# A nanobody against a phage tail assembly protein

The surface we're looking at belongs to a phage tail assembly protein from Gammaproteobacteria. Our nanobody covered a loop and the neighbouring helices, where hydrophobic side chains lay among acidic ones. None of these binders was made or tested: structures and outcomes alike were computed.

Here is the target: MKKTSVTIKLEYPIEYGEETISEIVLKRPKGKHLRKLPAEMDMDDILLFAGELSDLTPAQIDELDAADITKIQEKISGFLERGQKTGKKPKG

And here is the starting nanobody: DVQLVESGGGLVQPGGSLRLSCAASESIDSGASLAWYRQGPGEQRELVAVIIGDRYRFYADSVKGRFTISRDNAKNMVYLLMSNLRPEDTAVYYCNRLDATPWGQGTQVTVSS

Structure prediction before any mutation:
Amino acid sequence: MKKTSVTIKLEYPIEYGEETISEIVLKRPKGKHLRKLPAEMDMDDILLFAGELSDLTPAQIDELDAADITKIQEKISGFLERGQKTGKKPKG
Amino acid sequence: DVQLVESGGGLVQPGGSLRLSCAASESIDSGASLAWYRQGPGEQRELVAVIIGDRYRFYADSVKGRFTISRDNAKNMVYLLMSNLRPEDTAVYYCNRLDATPWGQGTQVTVSS
Repeated sequence: MKKTSVTIKLEYPIEYGEETISEIVLKRPKGKHLRKLPAEMDMDDILLFAGELSDLTPAQIDELDAADITKIQEKISGFLERGQKTGKKPKG
Repeated sequence: DVQLVESGGGLVQPGGSLRLSCAASESIDSGASLAWYRQGPGEQRELVAVIIGDRYRFYADSVKGRFTISRDNAKNMVYLLMSNLRPEDTAVYYCNRLDATPWGQGTQVTVSS
């Protein structure tokens, strides 16, 4: 399956303004996103990267629960893996 | 399936160092992500460090600058070198592939003055 994004359902939906957000959609990173990403990352780097890959504003990102940030970190780490997602034959 | 077994925990004084080891039962793809988590008493498990293939590393802010994750693919090992340990680092430490179950038994680290 060719996908340009992945969806993460939030364990703790965020309420910002008048909206409740129950999921975050992350685009697959492109070269322009990767050029900005340091080899040693902290949480700020992860959250900035997630914001660039999503439609959420920085203020909305700031409202995420720590458990959901961990899910996002795990998905981002999967995007960055070598050989698992780029050179591997899809299921079959 | 791959089993991951943690070891190397113990009792240390504040400021001390420990190296945790995580032995995999079989080879893990060199591009895969491997992580250390920890769980203190009555707390939720938290992500501490990730090594992503051979290029990227992530560290939680509470440990950045003090902990170093590394891997030795020839030995099927992942390590967490912990320096300048603090009482708040006291926890059971777990190694796992990202987003994976089940969890091992972990290894206890106790930092006590």

Numbering runs sequentially along each chain, with no antibody scheme. Each step made its swaps in the nanobody, starting from the best design so far.

## Across the binding loops

We began with Y56→W and D99→G. In CDR2, Y56 lay against the target's L37, A39, M41 and L80; in CDR3, D99 sat near the target's similarly charged E74. The pair was predicted to weaken binding greatly, with no reliable pose, and was dropped. Perhaps tryptophan was too bulky, though glycine could also have loosened CDR3.

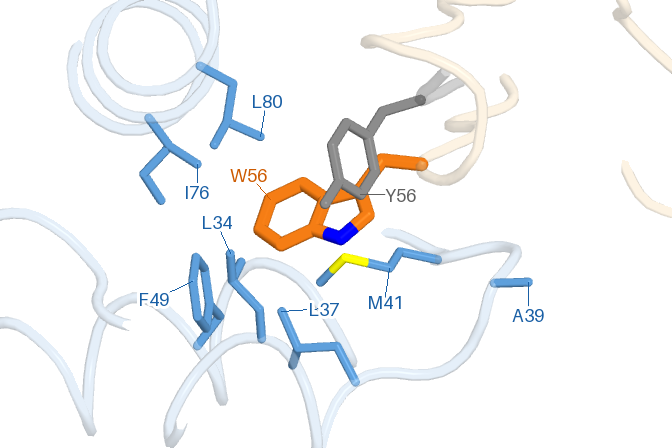
Y56→W, with the old side chain gray, the new one orange, and target residues including L37, A39, M41 and L80 blue. In every panel, a dashed line is a polar contact in that particular model; the text counts only contacts that most of the models share.

Next came A32→S and L34→M in CDR1. A32 grazed the target's E81, while the binder's L34 had no lasting target contact. With these swaps, affinity was expected to increase, and this became the best design so far. The new residues touched no more than the old, and the binder's D61 lost a hydrogen bond to the backbone of target M43, so the contacts didn't explain the gain.

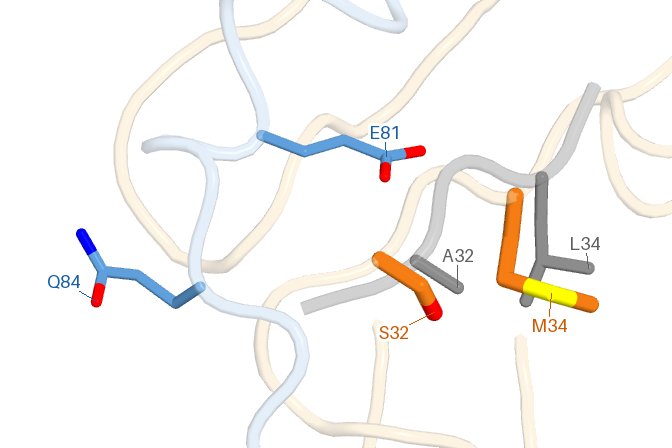
A32→S and L34→M, with target residues E81 and Q84.

Carrying both forward, we tried G31→Y and S32→G, at CDR1 positions that only brushed the target's E81. For this variant, predicted affinity fell, and we left it behind. Y31 reached the target's Q84, K85 and P90, while G32 still brushed E81. Moving the glycine may have changed the loop's preferred shape, at a cost the added contacts couldn't repay.

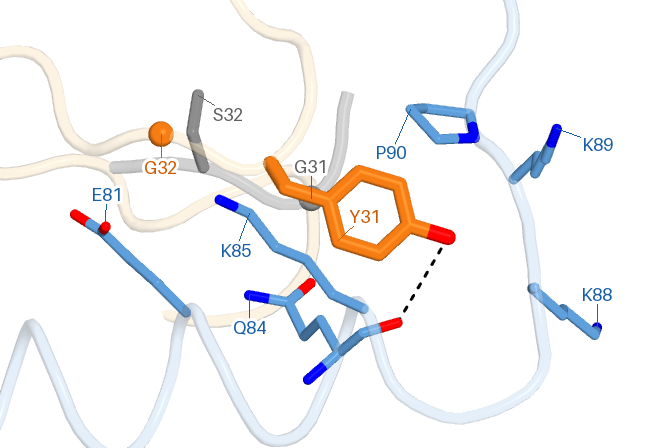
G31→Y and S32→G, with target residues including E81, Q84, K85 and P90.

The following step paired S32→Y, beside the target's E81, with Y59→N in CDR2, where the backbone hydrogen-bonded to that of target M41. With both in place, modelled binding fell, and neither was kept. N59 preserved the backbone bond, Y32 met the target's K85, K89 and P90, and the binder's D1, V2 and I28 also touched that tail. Again, added contact brought no predicted benefit, though either swap could have been responsible.

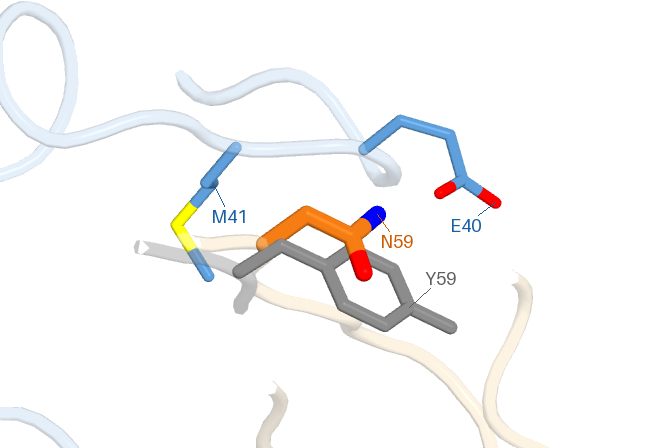
Y59→N beside target residues E40 and M41.

## Around CDR2 and the hydrophobic patch

Then came S33→A and Y56→S. In CDR1, S33 hydrogen-bonded to the target's E81 through both backbone and side chain; Y56 covered the patch around target M41 and L80. In the model, the pair seemed to hurt binding badly, and no convincing complex emerged. Losing the hydroxyl at 33, the ring at 56, or both could explain that.

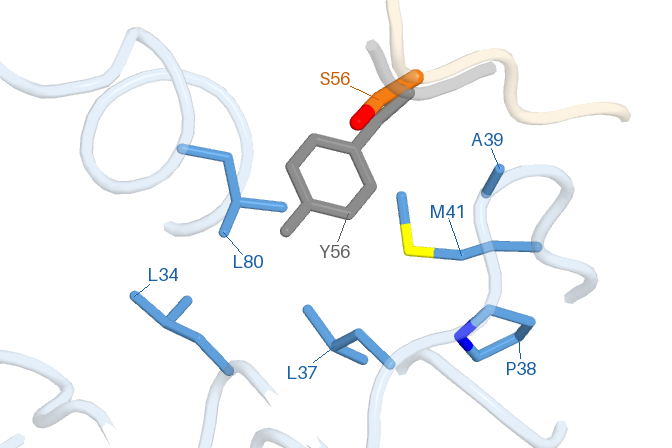
Y56→S laid onto the earlier pose, near target residues L37, A39, M41 and L80.

I52→L and F58→Y followed, both in CDR2. I52 rested on the target's S77, L80 and E81, and F58 on its M41, D42, M43, I46 and Q73. Our screen predicted much weaker binding and couldn't place the nanobody with confidence. In a snug interface, even a shifted branch or an added hydroxyl may be too much.

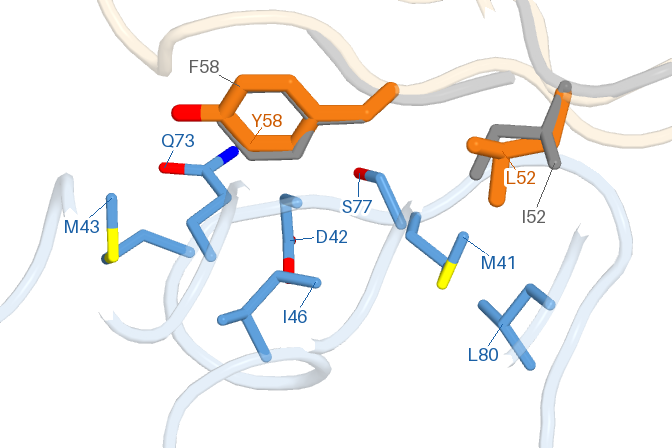
I52→L and F58→Y on the earlier pose, with target residues including M41, I46, Q73 and L80.

R55→E reversed the charge of a CDR2 residue that just skimmed the target's A39. After this swap, affinity was expected to decrease sharply, and the pose was uncertain. Repulsion from the acidic surface might have contributed, but the slight contact explained little.

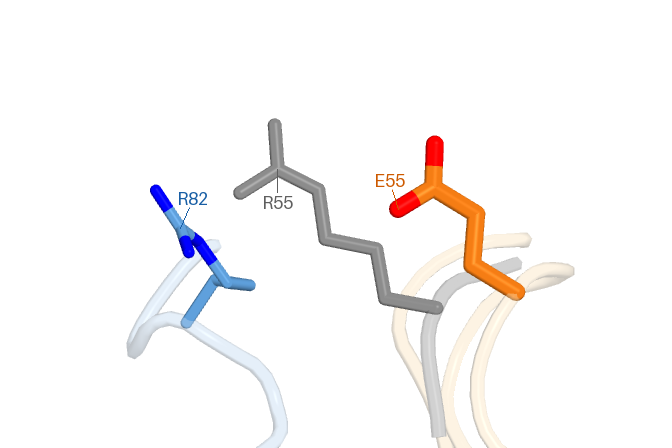
R55→E on the earlier pose, with target residue R82.

R55→Y put an uncharged ring at that same spot near target A39. For this variant, predicted affinity fell far below the best design so far, again without a dependable pose. So repulsion couldn't be the whole story; arginine may have supported the loop's shape or supplied longer-range attraction.

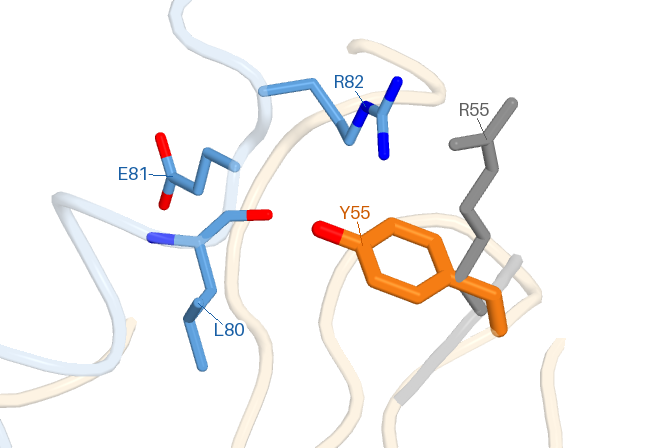
R55→Y on the earlier pose, with target residues L80, E81 and R82.

## The CDR1 edge

D29→S removed a charge that lay in glancing contact with the target's Q84 and K85. With serine in place, computed binding stayed about level, and we retained D29. S29 made no steady contact, while the binder's Y59 picked up target E40. This edge position apparently contributed little.

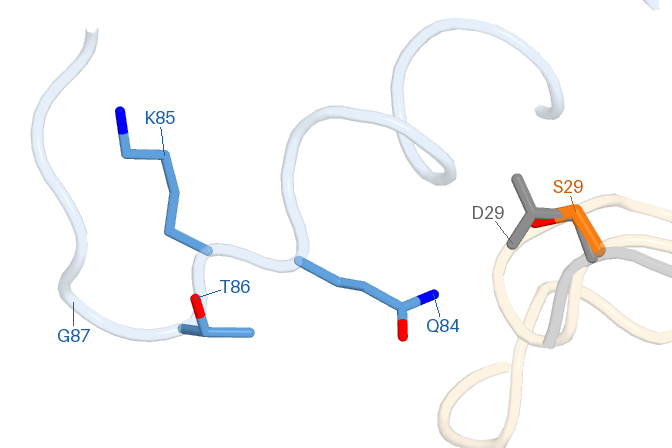
D29→S beside target residues Q84 to G87.

## CDR2 between the target's loop and helices

F58→V shrank the side chain that spanned the target's M41, D42, M43, I46 and Q73. In the calculation, this seemed to hurt binding. Valine held only M41 and I46, and although the binder's L98 settled against target E74, Y56 lost target A39. Being hydrophobic was probably not enough without the ring's reach.

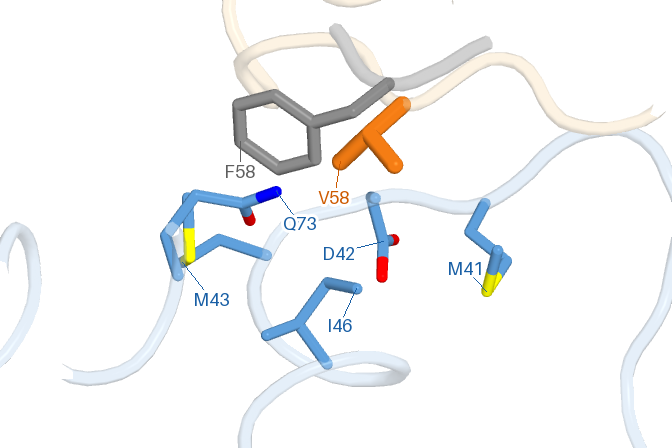
F58→V among target residues M41, D42, M43, I46 and Q73.

I52→F enlarged the residue lying on the target's S77, L80 and E81. It was predicted to weaken binding greatly. The ring kept S77 and L80 but traded E81 for M41. The binder's S33 and Y59 gained contacts, yet F58 lost target Q73, suggesting that the extra bulk disturbed the neighbouring fit.

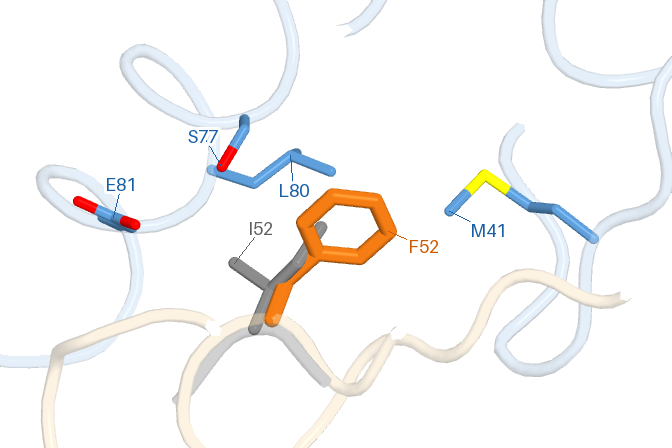
I52→F among target residues M41, S77, L80 and E81.

F58→N put a small amide where the ring had met the target's M41, M43 and I46. Here affinity was expected to decrease steeply, and no trustworthy pose was found. A polar group presumably suited those greasy side chains even less than valine had.

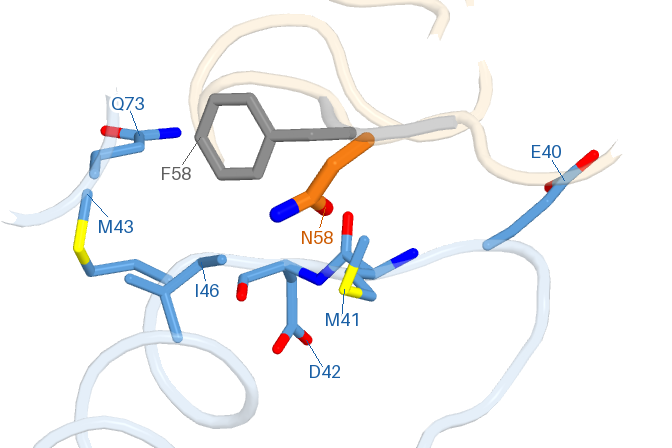
F58→N on the earlier pose, with target residues including M41, M43, I46 and Q73.

Another step combined D29→S, near the target's Q84 and K85, with R55→P, near its A39. For this variant, predicted affinity fell a long way, and the placement was unresolved. Since D29→S alone had been roughly neutral, suspicion fell on losing the arginine, perhaps compounded by proline's rigid backbone.

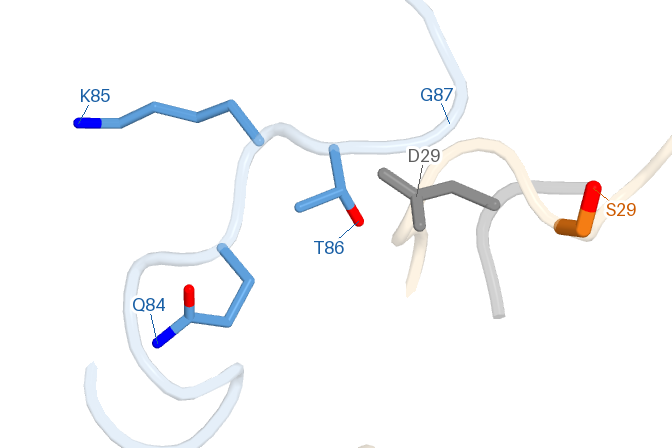
D29→S on the earlier pose, beside target residues Q84 to G87.

Y56→P took the aromatic ring away from the target's L37, A39, M41 and L80. With proline in place, modelled binding fell drastically, leaving no clear pose. Besides sacrificing packing, proline may have distorted the adjoining stretch, where the binder's R57 paired backbone to backbone with target A39 and M41.

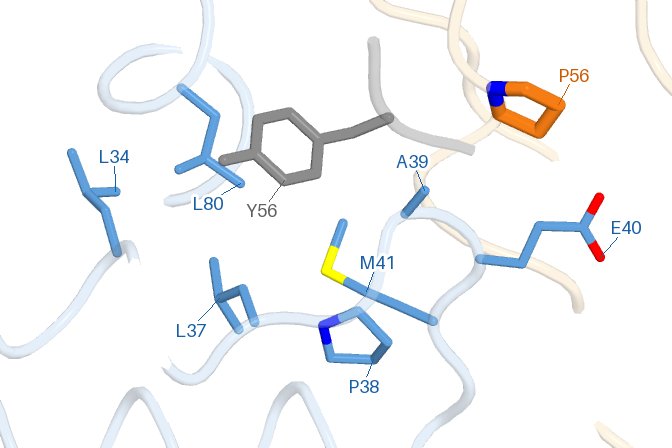
Y56→P on the earlier pose, near target residues L37, A39, M41 and L80.

Y56→F with F58→Y moved a hydroxyl between the rings that flanked the target's M41. Computationally, the exchange seemed to hurt binding severely, and the complex was poorly defined. Both variants carrying Y58 had now fared badly, hinting that a hydroxyl fitted poorly near target M43 and I46, but that swap was never isolated.

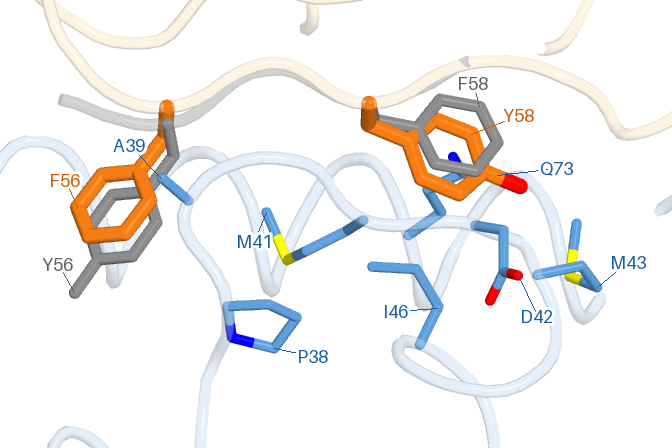
Y56→F and F58→Y on the earlier pose, with target residues including A39, M41, M43 and I46.

Y56→H offered a smaller, more polar ring to the target's L37, A39, M41 and L80. The screen predicted far weaker binding, with no settled arrangement. Histidine probably couldn't cover that patch as tyrosine did. The best design so far still carried only A32→S and L34→M.

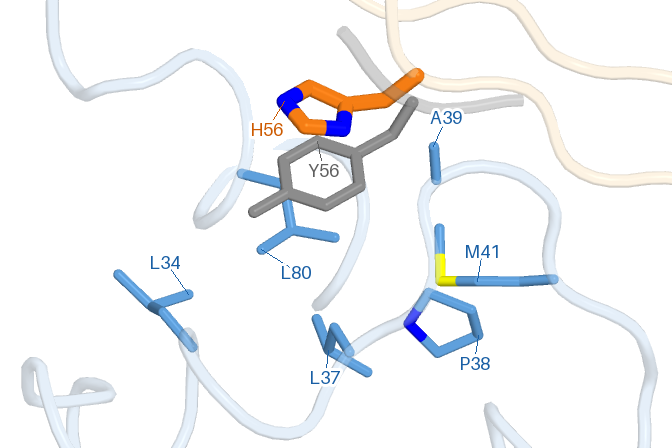
Y56→H on the earlier pose, near target residues L37, A39, M41 and L80.

## CDR3 and the polar helix face

L98→Q changed a CDR3 residue that by now only lightly touched the target's E74 and S77. With this swap, affinity was expected to increase, and we carried it forward. Glutamine hydrogen-bonded to target Q73 and S77 and lay against E74. Its amide likely suited this polar face, where leucine's side chain could offer no hydrogen bonds.

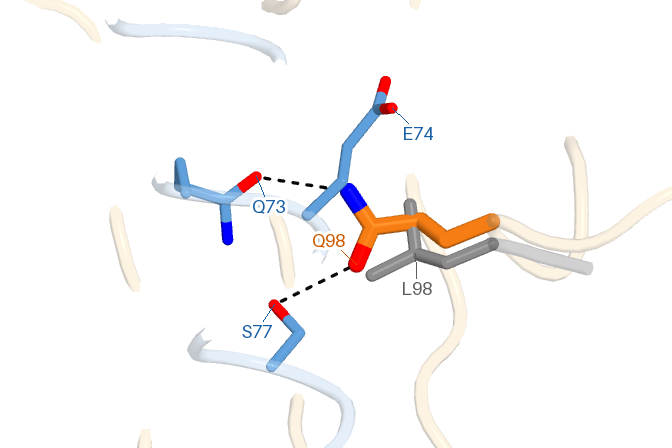
L98→Q beside target residues Q73, E74 and S77.

From there we tried R55→I, beside the target's A39, with Q98→K, replacing the amide bonded to its Q73 and S77. For this variant, predicted affinity fell far below the best design so far, and no credible pose remained. Lysine may have broken those bonds, but every other replacement of R55 had also fared badly, so we couldn't assign the blame.

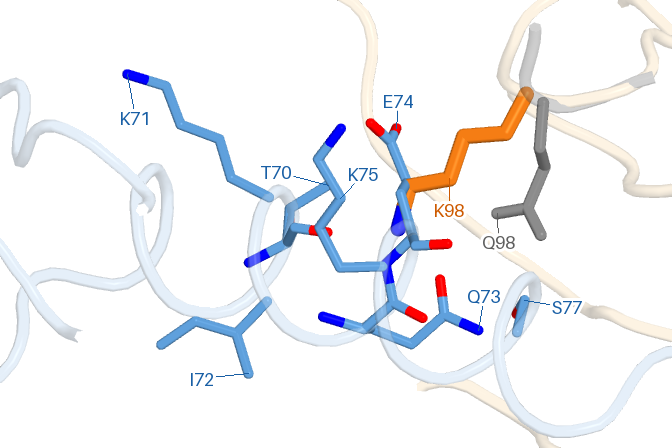
Q98→K on the earlier pose, with target residues including Q73, E74 and S77.

## The whole interface

The best design overall carried A32→S, L34→M and L98→Q. It was predicted to bind far better than the start, with moderate confidence in its modelled interface.

Here is its sequence: DVQLVESGGGLVQPGGSLRLSCAASESIDSGSSMAWYRQGPGEQRELVAVIIGDRYRFYADSVKGRFTISRDNAKNMVYLLMSNLRPEDTAVYYCNRQDATPWGQGTQVTVSS

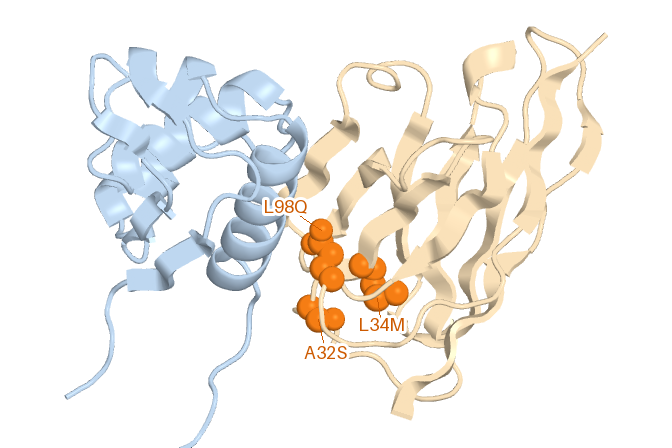
The final complex, with the target pale blue, the binder pale orange, and side chains that differ from the start as orange spheres.

So what did this target want? The predictions favored a closely fitted CDR2: isoleucine at 52 against target L80, tyrosine at 56 over L37 and M41, and phenylalanine at 58 reaching M43 and I46. Alongside, the backbones of the binder's R57 and Y59 paired with the target's loop.

Around that core, they favored polar partners, most clearly glutamine at 98 for target Q73 and S77. The binder's S33 bonded to target E81, Y37 to E74, and K64 formed a salt bridge with D42, though none was tested alone. Serine at 32 and methionine at 34 were favored as a pair, and arginine at 55 was worth keeping despite its slight contact. The predictions argued against extra bulk at 52, smaller or more polar residues at 56 and 58, and assuming that more contact with the target's tail would mean tighter binding.